Scientist: The target is an ASCH domain-containing protein from candidate phyla bacteria, and the binder is a nanobody.

Target sequence: MKTTFNVQEPYRSQLLRGEKSIEGRLNKGKFSNLMPGDKIELENTGQIFLVERIAHYKNFQTMLQQEDISKIIPGISKIEEGITLYHQFYTPVQEKEYGVLAIHLKKEE

Starting design: QVQLQESGGGLVQPGGSLRLSCAASGSVSSITTMGWYRQPPGKQREWVATITRLGRINYADSVKGRFAISRDNAKNTVYLQMNDLKPEDTAVYYCNAYWDDDYSWGQGTQVTVSS

Predicted complex (target, then binder):
Amino acid sequence: MKTTFNVQEPYRSQLLRGEKSIEGRLNKGKFSNLMPGDKIELENTGQIFLVERIAHYKNFQTMLQQEDISKIIPGISKIEEGITLYHQFYTPVQEKEYGVLAIHLKKEE
Amino acid sequence: QVQLQESGGGLVQPGGSLRLSCAASGSVSSITTMGWYRQPPGKQREWVATITRLGRINYADSVKGRFAISRDNAKNTVYLQMNDLKPEDTAVYYCNAYWDDDYSWGQGTQVTVSS
């Protein structure tokens, strides 16, 4: 069974171009069920990504400190800027409640 | 369960301006980001602009400097001010909303730039 996911712009385009290869998400819903080796499709593109590994963090700050930020949010190099960006999408309450995933994706050719 | 309704499309001469509106209803508190896409005749739908609930804006290069997106969170409405319109801006313009890993789309509004 093939799982689909969505990514908002501009990050969707960055992912399709291969500039971004790590997807940061709250550890909830369908993303909490992903495992290394799973294949997921970026919805309405036909592009399949292989989940290579999944790292768990307590918050986005720790994720951005431990991961290659240039592969998560191309064009942002400062941790504080990245934290501010993620809080555009997720509240600090959600962040504390669920924790954070760094989902390492390999574009399937 | 987010419904989107666009308005403001029409016929305009090159160099003219239009303002598009898109009102969201339904489960609006879950919306993270609103935006605009367009589909030129015979071409694939392409991204135009996005604005997050806290006001972070991004534009496609082709419209940067000519289009301005804005958002009224109290009305759950996003706007697209289109200035210095060119024939290549002719398209059906779609509003969208991103929420909980899902997209909702409006039905589209036609913008035609022709002399």

How does the nanobody sit?

Colleague: The structures and binding changes all come from a model's predictions; none is measured. Numbering runs sequentially along each chain, with no antibody scheme. In CDR3, binder Y98, D101 and Y103 gather around target N6, while D100 forms a salt bridge with target K28, and D101 with R25 and K30. Binder T32 in CDR1 and T52, R53, L54 and R56 in CDR2 meet the target helix carrying L85, Q88 and F89. Binder T33 hydrogen-bonds to target Q8, and W47 and N58 lie against target P10.

Scientist: How's binding affected by T50H?

Colleague: Negatively, in the prediction. Binder T50, in CDR2, only grazes target E9, and with histidine the model finds no reliable placement for the nanobody. The ring may be too bulky for that space.

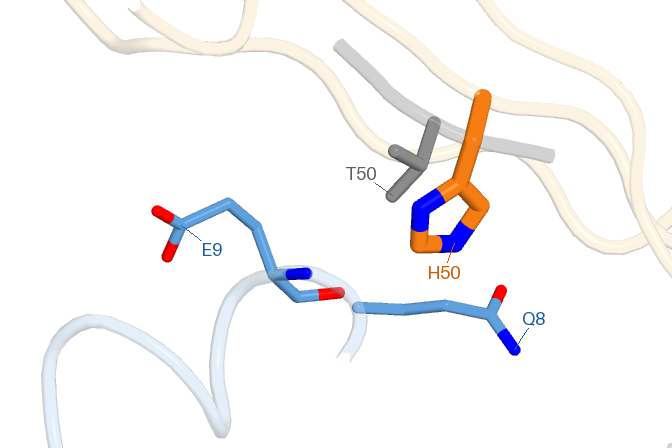
T50H beside target Q8 and E9, with the old side chain gray, the new one orange and target residues blue. Throughout, dashed lines are the polar contacts of just the one model drawn; only those that persist from model to model count as bonds in the text.

Scientist: I'm thinking about Y98F for the binder. Worth it?

Colleague: Probably, yes. A gain in binding is predicted. The tyrosine lies against target N6 and Q8 and hydrogen-bonds to R25 and the N6 backbone. Phenylalanine gives up those bonds but rests along N6, V7 and Q8. Elsewhere, binder R53 loses its bond to the target Q88 backbone. The ring's fit apparently matters more than the hydroxyl, and Y98F becomes the working design.

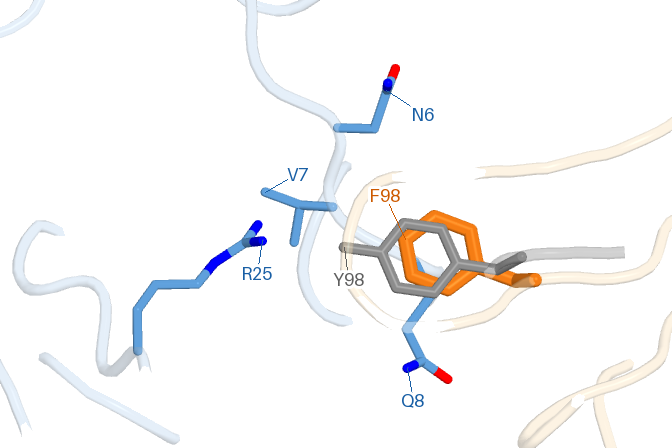
Y98F with target N6, V7, Q8 and R25.

Scientist: Tell me whether the T32D mutant gains or loses affinity.

Colleague: It's predicted to lose a great deal. Binder T32 brushes target Q88 and F89, and the aspartate mutant has no dependable pose. A charge beside the F89 ring may be costly, since it would have to shed water.

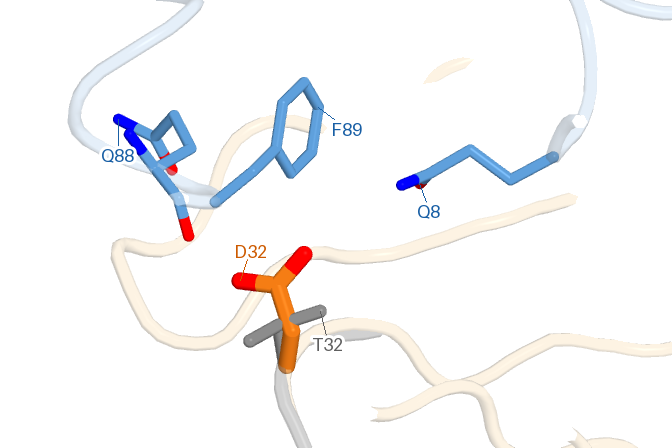
T32D laid onto the earlier design's pose, with target Q8, Q88 and F89.

Scientist: Classify L54G as affinity-enhancing, affinity-reducing or neutral.

Colleague: Strongly affinity-reducing, as modelled. Binder L54 leans on target Q88. Glycine removes that side chain and gives CDR2 more backbone freedom, and the model can't settle on a complex. This working design may rely on the leucine's support.

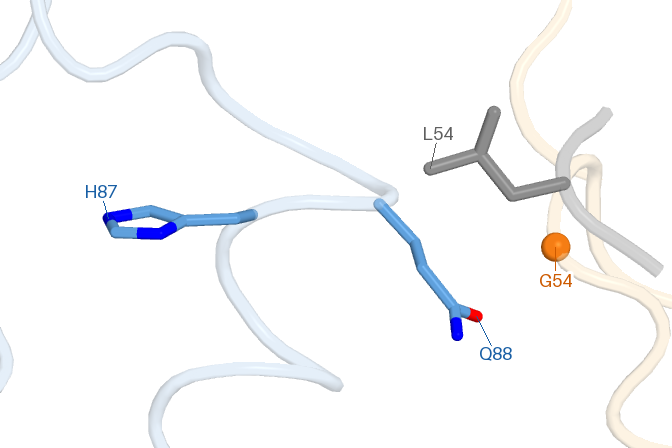
L54G near target H87 and Q88.

Scientist: Judge N58V: does binding drop?

Colleague: Yes, it's predicted to drop sharply. Binder N58 sits against target P10, and with valine the docking becomes uncertain. A nonpolar group might seem suited to proline, but valine branches close to the backbone and may have the wrong shape.

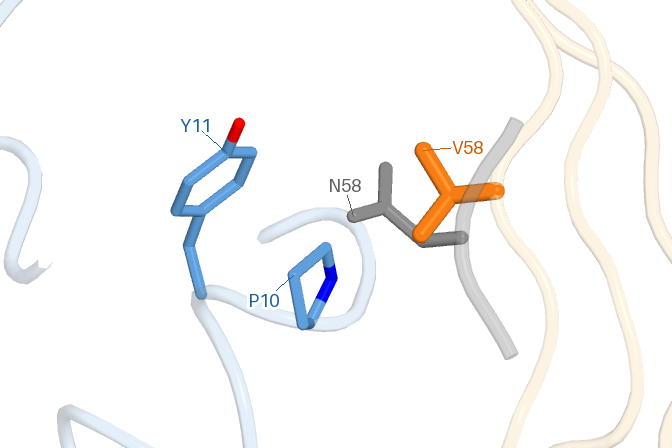
N58V near target P10 and Y11.

Scientist: What does T32S do to binding?

Colleague: It lowers predicted binding. Where threonine lightly touches target Q88 and F89, serine rests against F89, and binder R53 gains a hydrogen bond to the target H87 backbone. Those contacts don't explain the loss, though threonine's methyl group may help shape CDR1.

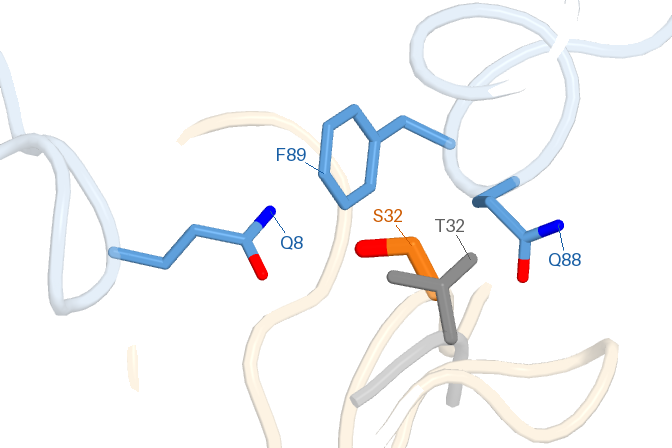
T32S with target Q8, Q88 and F89.

Scientist: Is F98D worth making?

Colleague: Probably not; binding is predicted to fall steeply. The binder's ring covers target N6, V7 and Q8, and aspartate leaves no trustworthy pose. A short, charged side chain presumably can't replace that broad surface.

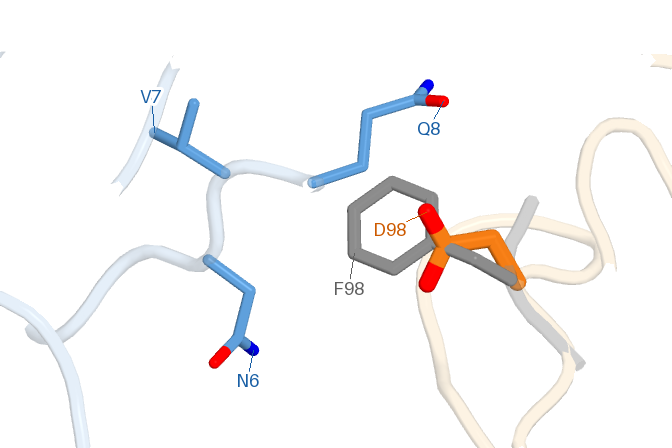
F98D laid onto the earlier design's pose, with target N6, V7 and Q8.

Scientist: Does L54V gain or lose affinity?

Colleague: It loses heavily in the prediction. Leucine reaches target Q88, whereas the valine mutant can't be placed with confidence. Valine is hydrophobic too, so that property alone seems insufficient here.

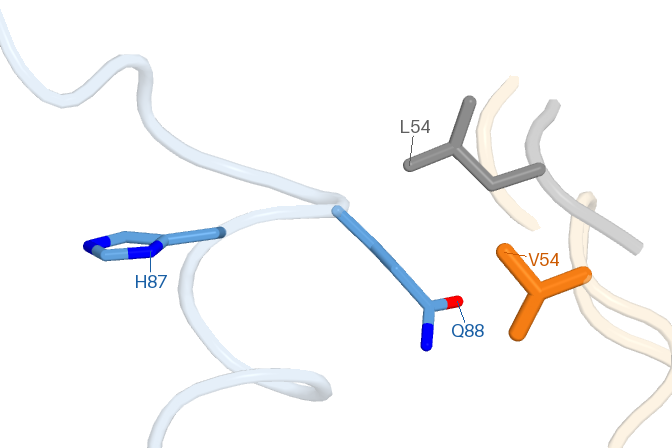
L54V near target H87 and Q88.

Scientist: How would you classify Y103E?

Colleague: Strongly affinity-enhancing, by prediction. In the working design, binder Y103 lies against target N6 and hydrogen-bonds to E43 and N44. Glutamate instead hydrogen-bonds to N6, whose amide is a good donor for a carboxylate. The interface also shifts: binder T52 gains contact with target F89, and D100 with Y90, while binder R56 leaves L85 and D101 loses a backbone hydrogen bond to N6. The benefit may come from this reseating as much as from the new bond. The working design is now Y98F+Y103E.

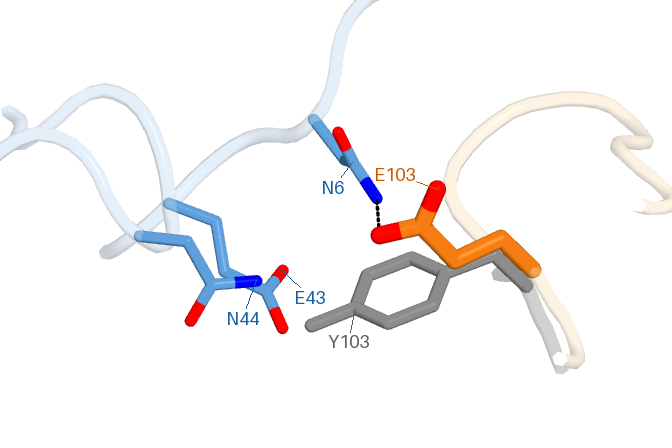
Y103E with target N6, E43 and N44.

Scientist: Judge T32D on this background: does binding drop?

Colleague: Yes, the predicted drop is large. Binder T32 now rests on target F89, and aspartate again leaves the pose unresolved. That fits the idea that this aromatic neighbor disfavors an acid.

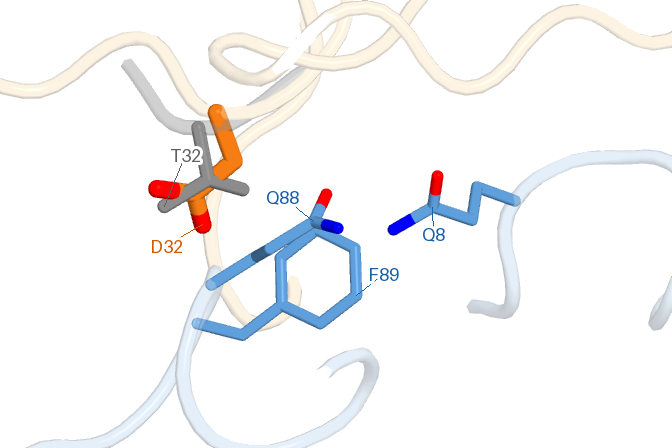
T32D with target Q8, Q88 and F89.

Scientist: How's binding affected by L54I?

Colleague: Very negatively, the model predicts. Isoleucine touches target Q88 just as leucine does, and binder E103 gains a salt bridge with target R12. But the contacts of binder T52 with F89 and D100 with Y90 disappear. Branching near the backbone, as in valine, may change how CDR2 seats.

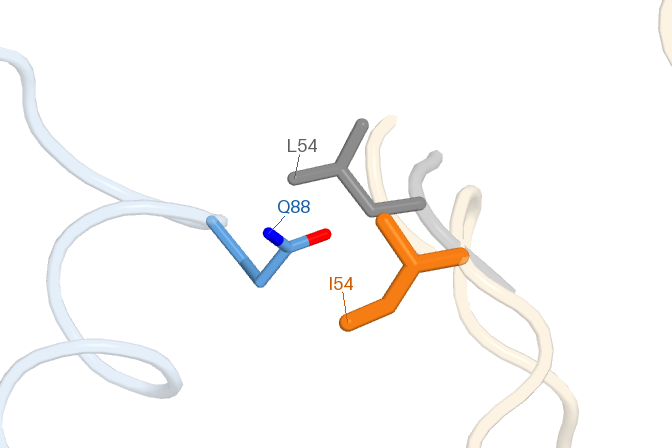
L54I beside target Q88.

Scientist: I'm considering F98L. Worth it?

Colleague: Probably not; a large fall in binding is expected. Phenylalanine spans target N6, V7 and Q8, but leucine yields no convincing pose. Since leucine is also nonpolar, the site appears to need a flat aromatic ring.

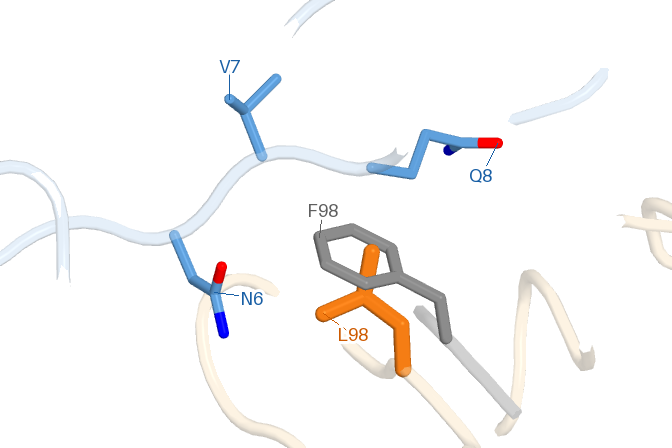
F98L with target N6, V7 and Q8.

Scientist: Tell me whether D100G gains or loses affinity.

Colleague: It loses much of its predicted affinity. Binder D100 forms a salt bridge with target R25 and both touches and hydrogen-bonds to Y90. Glycine keeps no lasting contact. Binder D101 also comes away from target F5 and F31, and T50 from E9, although R56 regains L85. The aspartate seems to anchor CDR3, and glycine's flexibility may add to the loss.

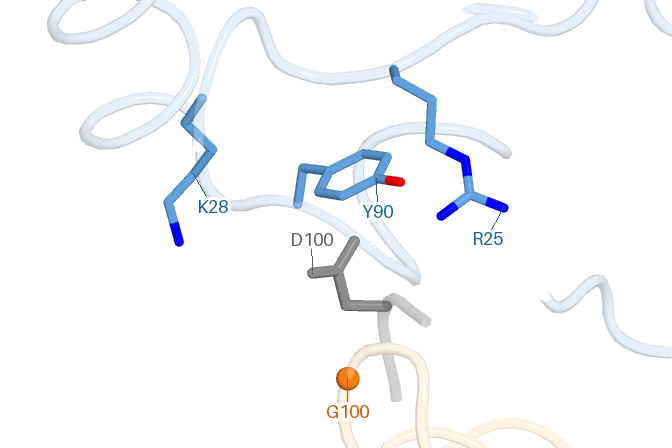
D100G with target R25, K28 and Y90.

Scientist: Where does T32E fall: enhancing, reducing or neutral?

Colleague: Strongly affinity-reducing, as computed. Glutamate keeps threonine's contact with target F89, yet over in CDR3, binder D100 loses its salt bridge to R25 and no longer lies against Y90. An acid here may displace the nanobody enough to disturb another loop.

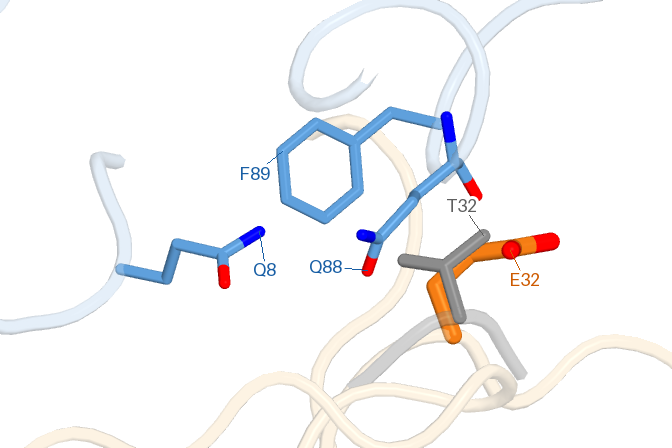
T32E with target Q8, Q88 and F89.

Scientist: Judge F98E: does binding drop?

Colleague: Yes, steeply in the prediction. The binder's ring along target N6, V7 and Q8 is gone, and no reliable pose emerges. Glutamate reaches farther than aspartate but likewise offers no flat aromatic face.

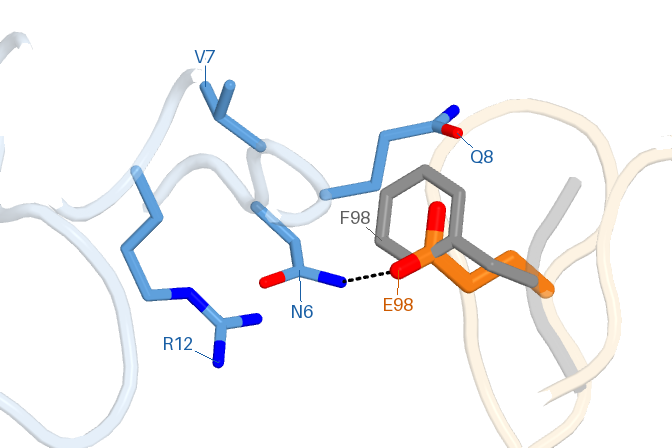
F98E with target N6, V7, Q8 and R12.

Scientist: What's the effect of N58Y on binding?

Colleague: Strongly negative, as modelled. Tyrosine keeps asparagine's contact with target P10 and adds a hydrogen bond to Y11, so the contacts don't account for the result. With valine also faring badly, asparagine's compact, polar shape may simply fit better.

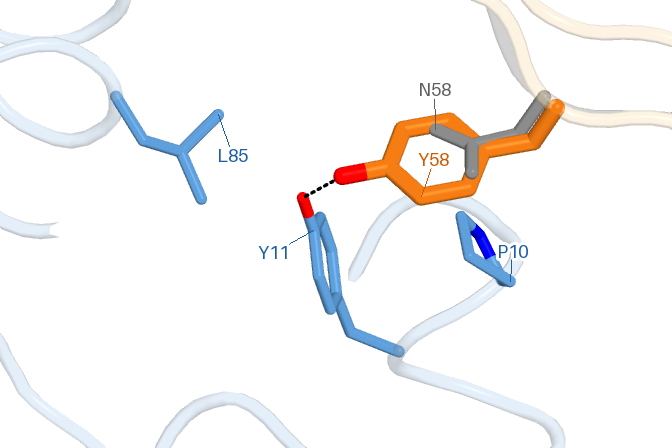
N58Y with target P10, Y11 and L85.

Scientist: What about L54G on the present working design? Worth it?

Colleague: Probably, yes. A gain in binding is predicted. Leucine presses against target Q88, while glycine hardly reaches it. This same mutation fared far worse before Y103E was present. Perhaps the reseated interface no longer needs leucine's support and benefits from a more pliable CDR2, though the contacts alone don't show that. The working design becomes L54G+Y98F+Y103E.

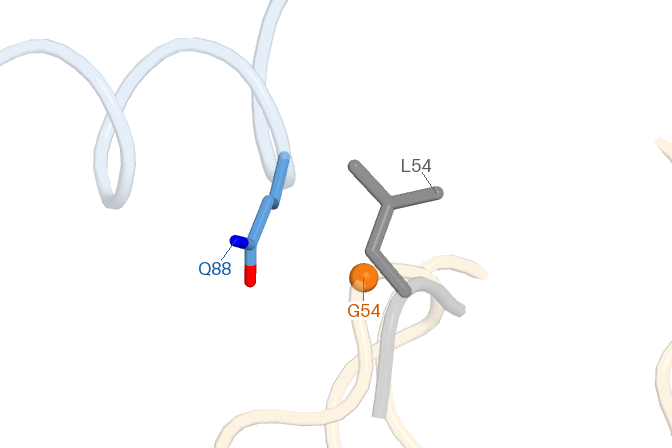
L54G beside target Q88.

Scientist: Does T52M gain or lose affinity?

Colleague: It's predicted to lose affinity. Binder T52 hydrogen-bonds to target Q88 and touches F89. Methionine spreads across L85, Q88 and F89 but can't keep that bond, and binder D100 loses its hold on target R25 and Y90. The extra bulk may push the nanobody away from its CDR3 anchor.

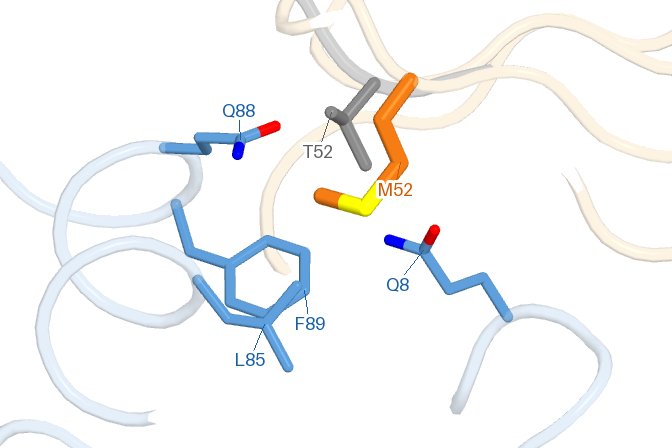
T52M with target Q8, L85, Q88 and F89.

Scientist: Which design comes out best overall?

Colleague: L54G+Y98F+Y103E, which has a confidently modelled interface and is predicted to bind far better than the starting design.

Final design: QVQLQESGGGLVQPGGSLRLSCAASGSVSSITTMGWYRQPPGKQREWVATITRGGRINYADSVKGRFAISRDNAKNTVYLQMNDLKPEDTAVYYCNAFWDDDESWGQGTQVTVSS

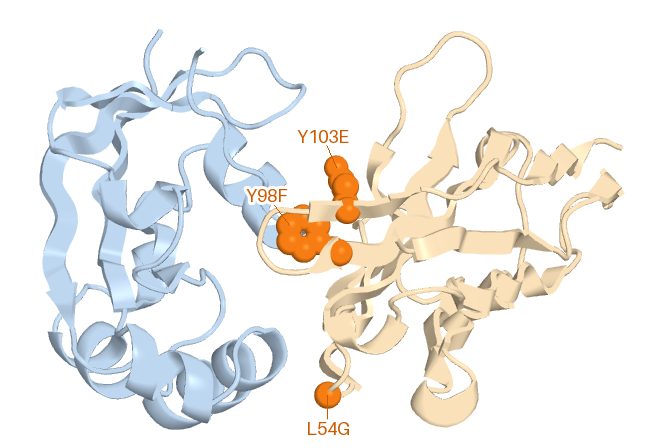
The whole final complex, with the target pale blue, the binder pale orange and the side chains that differ from the start as orange spheres.

Scientist: So what does this target want from a binder?

Colleague: In CDR3, the predictions favor phenylalanine at binder position 98, lying along target N6 to Q8, with acidic residues nearby. Binder D100 holds target R25 and Y90, D101 pairs with R25 and K30, and E103 hydrogen-bonds to N6.

Against target Q88 and F89, they favor small, uncharged threonines at binder positions 32 and 52. Around target E9 and P10, they favor keeping binder T50 and N58, alongside framework Y37 and W47. Binder T33 bonds to target Q8, R53 to the Q88 backbone and R56 to E81, but no mutant probes those three. Glycine at binder position 54 is favored only with E103 present.

They disfavor acids or serine at binder position 32, nonaromatic residues at 98, glycine at 100, valine or isoleucine at 54, valine or tyrosine at 58, and added bulk at 50 or 52. A new local contact is a poor guide by itself, especially when binder D100 loses its grip in exchange.